# Fitting a minibinder to a TNase-like domain

A largely hydrophobic patch with charges around its rim poses a chemical problem: a binder has to cover the nonpolar surface while accommodating the polar groups beside it. The target here, a TNase-like domain-containing protein from Phytohabitans, presents such a patch, built from helices and neighboring loops.

Target sequence: MSAIRYSAAALLASALVAPGGTAHAPVGVGTVTHISDGDTIVVSTVAEPVRLLGIDAPEDPADCGGPDATHFATITLEGREVTLTTDPTQASHDRYGRLLAYATLTDGTNYSVAAAEVGVVRAYTFEKPVQLAGEIAAAEQRAKSGGLGIWGPPCYAE

Starting minibinder, 67 residues: MYKELSKKELREEEKKVDSRSKKALAKFKEYQKKNPNGKNSIRSIQFKFILGLYEVQMKEIKKELKK

Predicted structure:
């Protein structure tokens, strides 16, 4: 039995330190314990805030639609179990130390897509598109076409 | 936003919001009929959220019409 050559398998747990300045957090499951705003949440199993990938909520309360984005996040996520998934095309954390992740509800719904669908957020790209950019943009376009959320009154965003 | 509209413009906006609200409600009722166990589904939450936004919009328009 040549199983003694498998000691390198223990290194799989160290994938959190990736080359190129990115680090991938493990996929985790937790309960959403706080809604900071429409694109930032706190999850019971993660010490840092989670910045939701691929979307940008208006500033609450400063921007038109900001409180609505926070409200939608609250009624959809707060107290619920989510699976957090990092995106390998993105850094694991932003400049402010927030975890960059998708939040997926137990029915398989990606929150970034669901929020874009009702028009409370914009599709967002920082330096390069997230893996779900196409799906989020399609949801945004459907919301735009229907005049939903920020795309209709009173915001009439462009 | 609504406070900058004339009464004629406010009445036009009232009609648009009412029409959108009625259409969204009809879609929600159809969804509920097809999904009787979906009371707390994400899609139900989305419908309820959208209907709530139209309710607030209507309230604000009617408030400005009373001035």
């Amino acid at each position: 039995m040549s199983a003694i050559r498998y000691s390198a398998a223990a290194l799989l747990a160290s994938a959190l330190v990736a080359p190129g300045g990115t680090a991938h957090a493990p996929v985790g499951v937790g309960t959403v314990t706080h809604i900071s705003d429409g694109d930032t949440i706190v999850v019971s199993t993660v010490a840092e805030p989670v910045r939701l990938l691929g979307i940008d909520a208006p500033e609450d309360p400063a921007d038109c639609g900001g409180p609505d984005a926070t409200h939608f996040a609250t009624i959809t996520l707060e107290g619920r179990e989510v699976t957090l998934t990092t995106d390998p095309t993105q850094a694991s954390h932003d400049r402010y130390g927030r975890l960059l992740a998708y939040a997926t509800l137990t029915d398989g719904t990606n929150y970034s897509v669901a929020a874009a669908e009702v028009g409370v957020v914009r599709a967002y790209t920082f330096e390069k598109p997230v893996q779900l950019a196409g799906e989020i943009a399609a949801a945004e376009q459907r919301a735009k076409s229907g005049g939903l959320g920020i795309w209709g009154p009173p915001c009439y965003a462009e | 936003m609504y406070k900058e509209l004339s009464k004629k413009e406010l009445r036009e906006e009232e009609k648009k919001v009412d029409s959108r609200s009625k259409k969204a409600l009809a879609k929600f009722k159809e969804y509920q009929k097809k999904n009787p166990n979906g009371k707390n589904s994400i899609r139900s939450i989305q419908f309820k959220f959208i209907l709530g936004l139209y309710e607030v919009q209507m309230k604000e328009i009617k408030k400005e019409l009373k001035k």

The starting binder meets the site mainly through I42, I45, Q46, F49 and I50, all on its helix 2. Every structure described here, and every verdict on whether binding rises, falls or holds, comes from computation rather than measurement. Each variant carries one mutation and is compared with the template, the best design up to that point.

## Helix 2 and the target's helices

Q: What does I45D, which puts an acid into binder helix 2, do to binding?

A: It gives a predicted loss. I45 rests against target I75, whereas the aspartate leaves it and forms a salt bridge with target R80. Binder I42 also shifts from target T109 to D107. The new ion pair apparently does not repay the lost nonpolar contact.

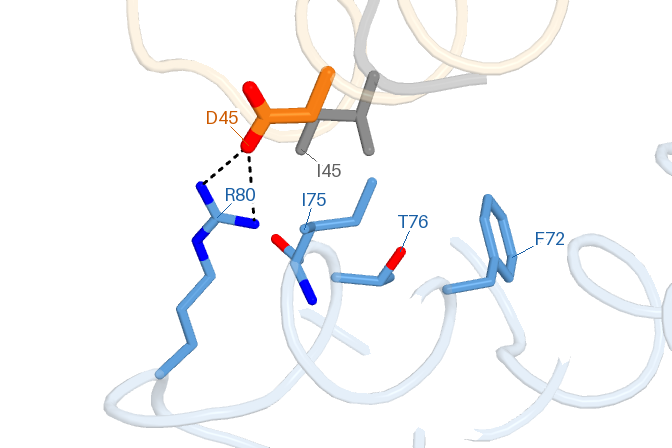
Binder mutation I45D near target F72, I75, T76 and R80, with the old side chain gray, the new one orange and target residues blue. Here and below, any dashes link polar atoms that lie close in one sampled model; the text follows the consensus of the predictions, so the two can differ.

Q: What happens with Q46N, which keeps the amide but removes a methylene?

A: Predicted binding is reduced. Q46 touches target F72 and V118 and hydrogen-bonds to the backbone of target A114. Asparagine retains only the F72 contact, probably because it is too short to reach the rest.

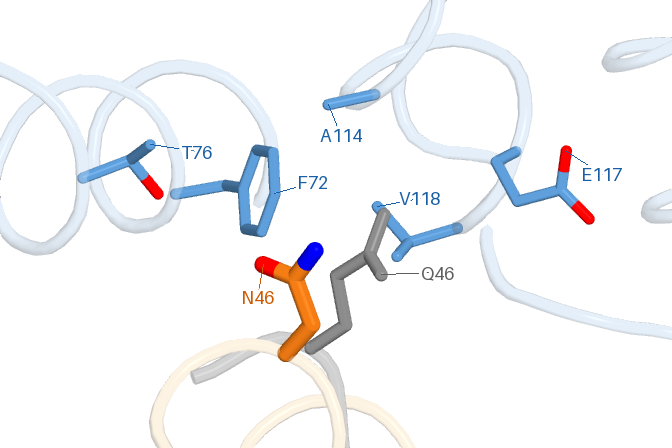
Q46N beside target F72, A114, E117 and V118.

Q: How does the binder respond when F49A trims a ring to a methyl group?

A: The predicted loss is large. F49 spreads across target D68, H71, F72, I75, V118 and V120, while alanine only grazes F72 and V118. Binder Q57 gains a hydrogen bond to the target G146 backbone, but Q46 loses target F72, and much of the patch is presumably left uncovered.

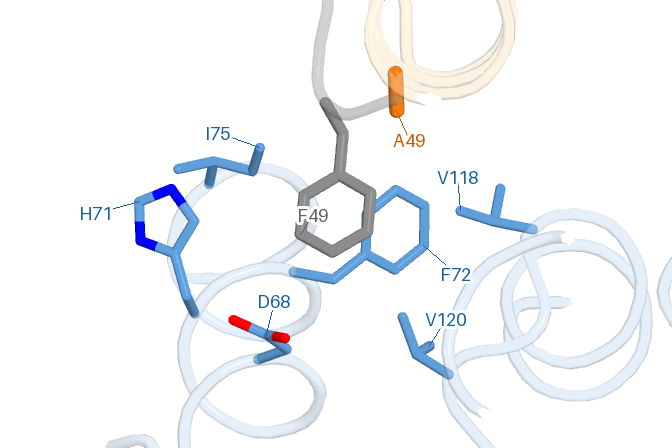
F49A among target D68, H71, F72, I75, V118 and V120.

Q: What about a positive charge at position 45, with I45R?

A: This is predicted to be strongly deleterious. Arginine replaces the nonpolar contact with target I75 by a hydrogen bond to its backbone, and brings its charge close to target R80. Repulsion could explain why it fares even worse than aspartate.

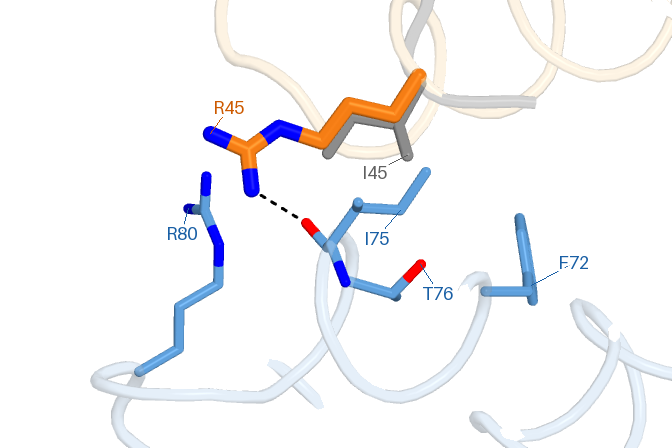
I45R near target I75, T76 and R80.

Q: F49L keeps position 49 hydrophobic; how does it compare?

A: Predicted binding is greatly reduced. Leucine holds target F72 and V118 but gives up D68, H71, I75 and V120. Other contacts rearrange, including a new hydrogen bond from binder R43 to target T109, without making up the difference. Hydrophobicity alone seems insufficient here.

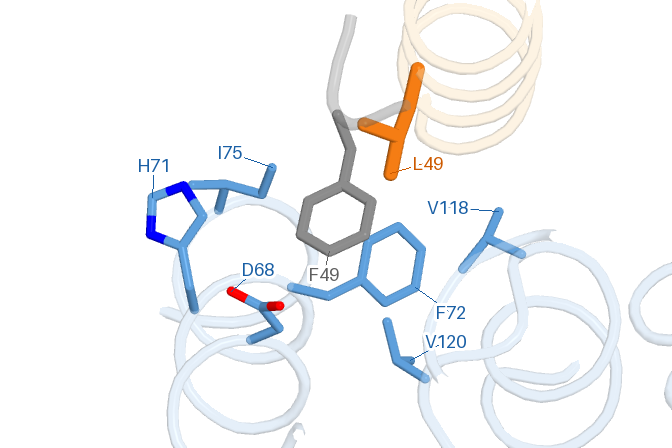
F49L with target H71, F72, I75, V118 and V120.

Q: And F49I, whose side chain branches closer to the backbone?

A: It brings a large predicted loss. The complex cannot be modelled reliably, so there are no new contacts to interpret. Like leucine, isoleucine lacks the broad, flat face that the ring presents to the target.

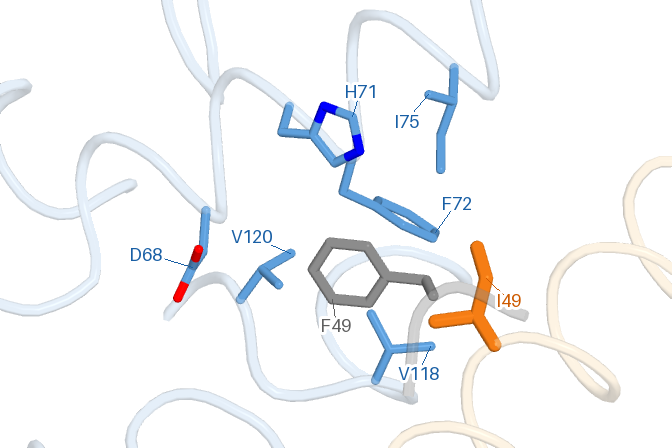
F49I with target H71, F72, I75, V118 and V120.

Q: Where does F49R, a long and charged substitution, leave the design?

A: Predicted binding is sharply reduced, and again the binder's placement is uncertain. Burying a charge where the ring meets target F72, I75 and V118 would plausibly be costly, though no dependable structure confirms this.

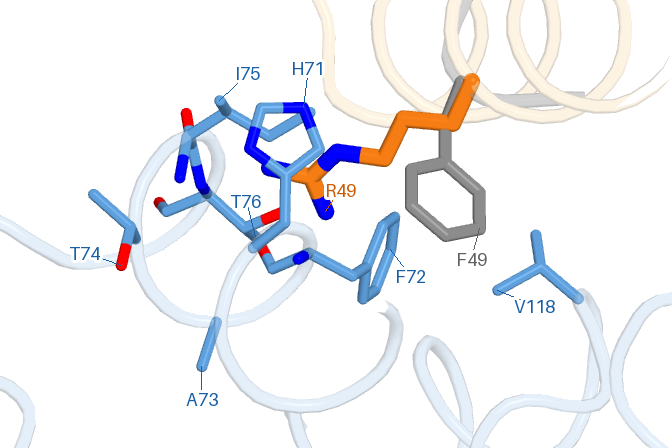
F49R, with the variant overlaid on the template's pose, near target H71, F72, I75 and V118.

Q: What follows from Q46D, which swaps the amide for a shorter acid?

A: A large predicted loss follows. The hydrogen bond to the target A114 backbone disappears, and aspartate only brushes target F72, A114 and V118. It shares asparagine's short reach and adds a charge beside nonpolar surface, a likely further penalty.

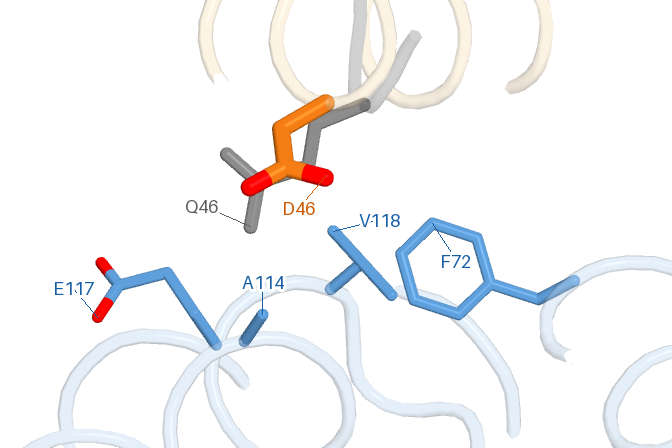
Q46D beside target F72, A114, E117 and V118.

## The flanks of the hydrophobic patch

Q: How does I42K, near the start of binder helix 2, affect the design?

A: It is predicted to be highly deleterious. I42 nestles among target T76, L105 and T109, but the lysine variant yields no trustworthy binding arrangement. A flexible, charged side chain may be a poor match for that uncharged cluster.

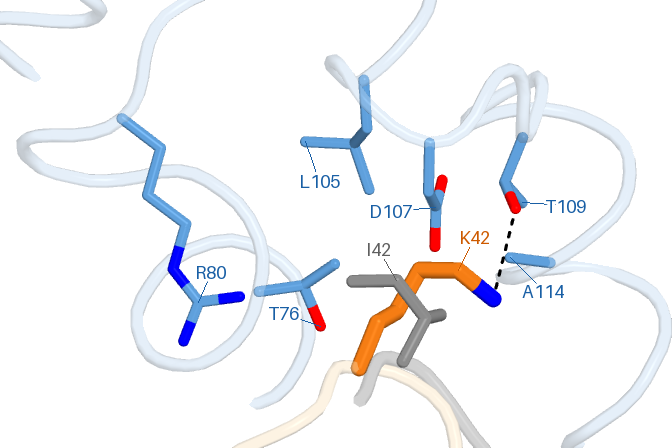
I42K near target T76, R80, L105, D107 and T109.

Q: What is the effect of I45T, a smaller and more polar replacement?

A: Predicted binding is essentially unchanged, and the template stays. Threonine touches target I75 just as isoleucine does. Both are uncharged and branched at the beta carbon, which may be all this position needs.

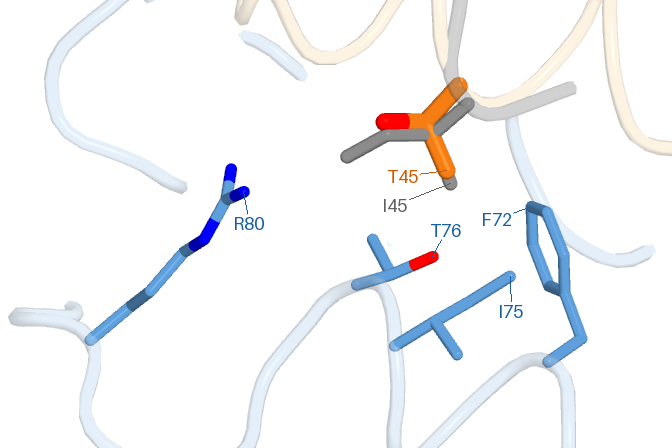
I45T near target F72, I75, T76 and R80.

Q: What comes of introducing an aromatic ring with I50Y?

A: The result is a large predicted loss. Tyrosine meets the same target residues as isoleucine, V118 and L148, so the contacts do not account for it. A bulky ring with a hydroxyl may simply fit the space poorly.

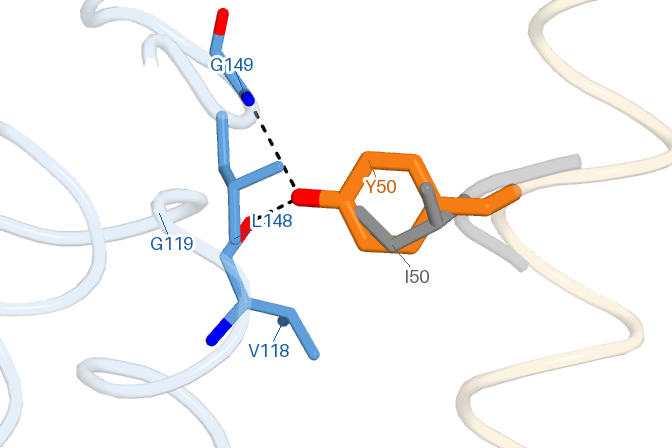
I50Y beside target V118, G119, L148 and G149.

## Binder positions outside the contact surface

Q: What does removing a charge from helix 2 with E55A do?

A: It is predicted to be beneficial, and this variant becomes the template. Neither glutamate nor alanine makes a lasting contact with the target, so the interface offers no direct explanation. Alanine favors helices and might steady this one.

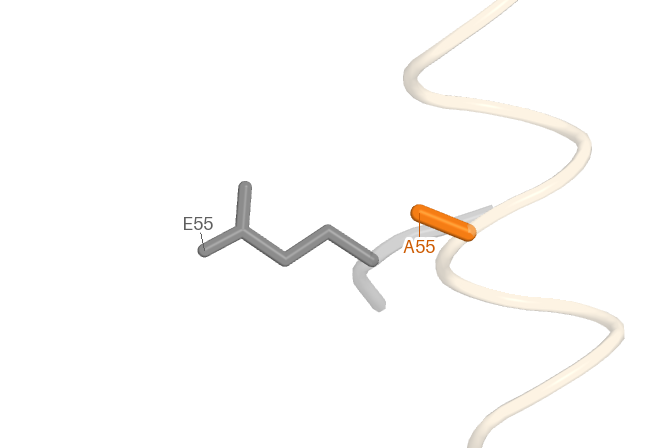
E55A, with no target residue near enough to be drawn.

Q: And what of S21Y, on binder helix 1?

A: The mutation is predicted to be neutral and is not carried forward. Serine has no persistent target partner, and the much larger tyrosine finds none either.

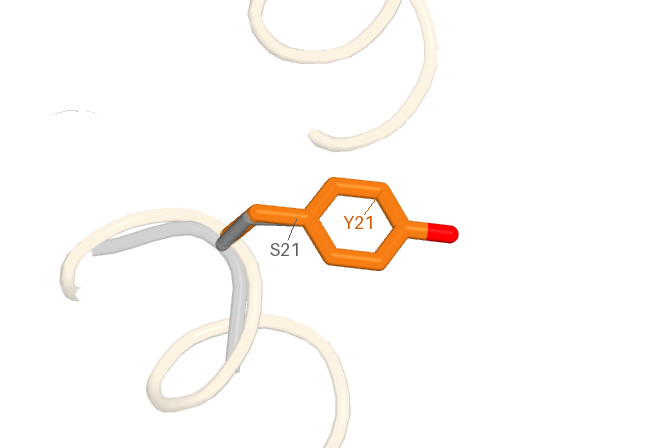
S21Y, with no target residue within drawing range.

## The contact face of helix 2

Q: What happens when F49Y adds a hydroxyl to the ring?

A: There is a predicted gain, and F49Y joins E55A in the template. Tyrosine keeps target F72, V118 and V120 while letting go of D68 and H71. Elsewhere, the binder N40 backbone hydrogen-bonds to target R80, binder I45 reaches target T76 and binder M1 meets target Y156, although Q46 loses target F72 and binder Y54 loses a hydrogen bond to the target G146 backbone.

No single contact clearly explains the gain. Still, tyrosine is the only replacement at 49 that avoids a large loss, which suggests that the aromatic ring matters.

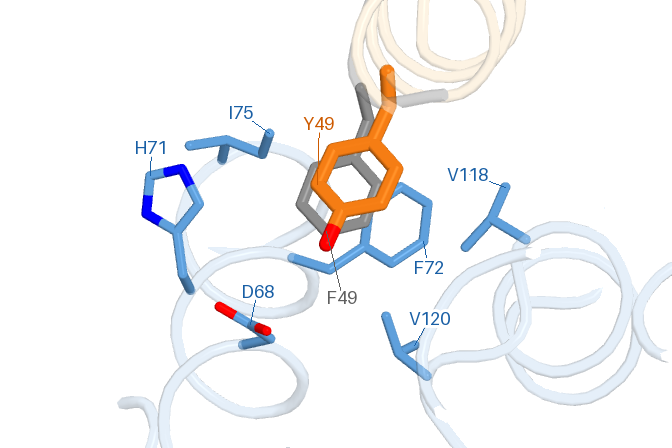
F49Y among target D68, H71, F72, I75, V118 and V120.

Q: How does Q46Y, which exchanges the amide for a ring, turn out?

A: Predicted binding is about the same, so the template keeps Q46. Tyrosine stays against target V118 but loses target A114, hydrogen bond included. Around it, binder I42 gains target R80 and D107 and binder L53 gains target V118, while binder R20 loses target S145 and G146. The A114 hydrogen bond thus looks dispensable. Reaching V118, which glutamine and tyrosine do well and the shorter residues do not, may count for more.

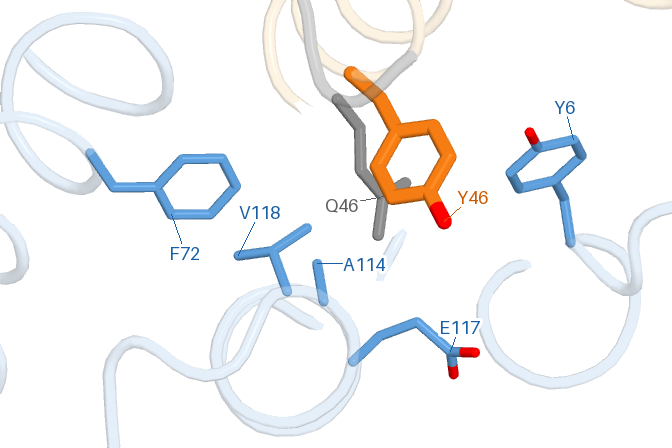
Q46Y beside target F72, A114, E117 and V118, with Y6 also drawn.

Q: What does the larger hydrophobic side chain of I45F bring?

A: It brings a predicted loss. In this template I45 touches target I75 and T76, and phenylalanine keeps only I75. Binder I42 moves from target T76 toward D107, binder Y49 trades target V120 for I75, and the hydrogen bond from binder N40 to target R80 is lost. The ring may nudge its neighbors out of place.

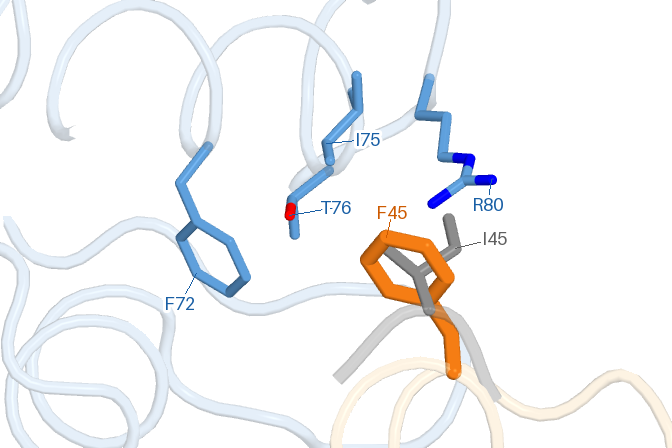
I45F near target F72, I75, T76 and R80.

Q: How does L53F, a helical turn beyond position 49, fare?

A: Predicted binding is improved, and the mutation enters the template. Leucine touches only target L148, whereas phenylalanine also reaches target V120 and G149. Binder I45 and Q46 pick up target F72, binder I42 trades target L105 for A114, and binder Y49 releases target V118. The broader ring probably covers nonpolar loop surface that leucine leaves open.

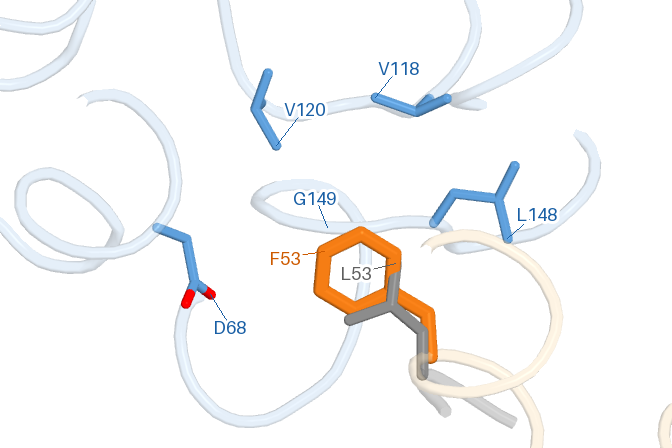
L53F beside target V118, V120, L148 and G149.

## The whole interface

The best design overall is F49Y/L53F/E55A, a large predicted gain over the starting binder, with a confidently modelled interface.

Final sequence: MYKELSKKELREEEKKVDSRSKKALAKFKEYQKKNPNGKNSIRSIQFKYILGFYAVQMKEIKKELKK

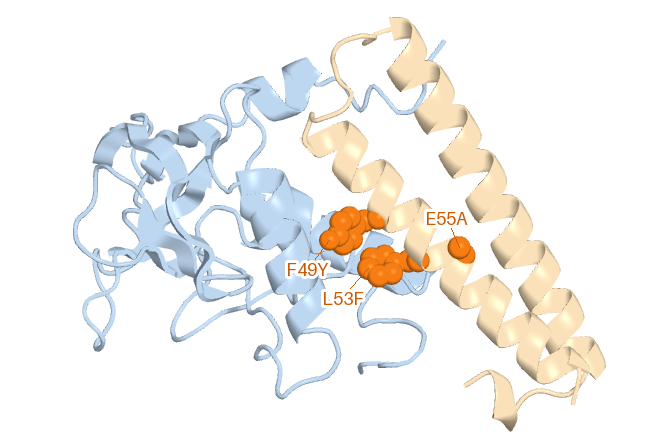
The whole final complex, with the target pale blue, the binder pale orange and the side chains that differ from the start as orange spheres.

The predictions favor a helix that carries the interface on binder positions 42, 45, 46, 49, 50 and 53. Position 49 calls for an aromatic ring, preferably tyrosine, which in the final model lies against target F72, I75 and V120 and hydrogen-bonds to target H71 and the F72 backbone. Phenylalanine at 53 extends the coverage to target L148 and G149.

Around these rings, the predictions favor isoleucine at 42 and 50, though each was compared with only one alternative. Position 45 suits a compact, uncharged residue such as isoleucine or threonine, and 46 suits one long enough to reach target V118, such as glutamine or tyrosine. Away from the interface, alanine is preferred to glutamate at 55.

For predicted binding, the things to avoid are nonaromatic residues at 49, short side chains at 46, phenylalanine at 45 and tyrosine at 50. Every charge tried on the contact face, at 42, 45, 46 or 49, is also predicted to be deleterious, even one that forms a salt bridge.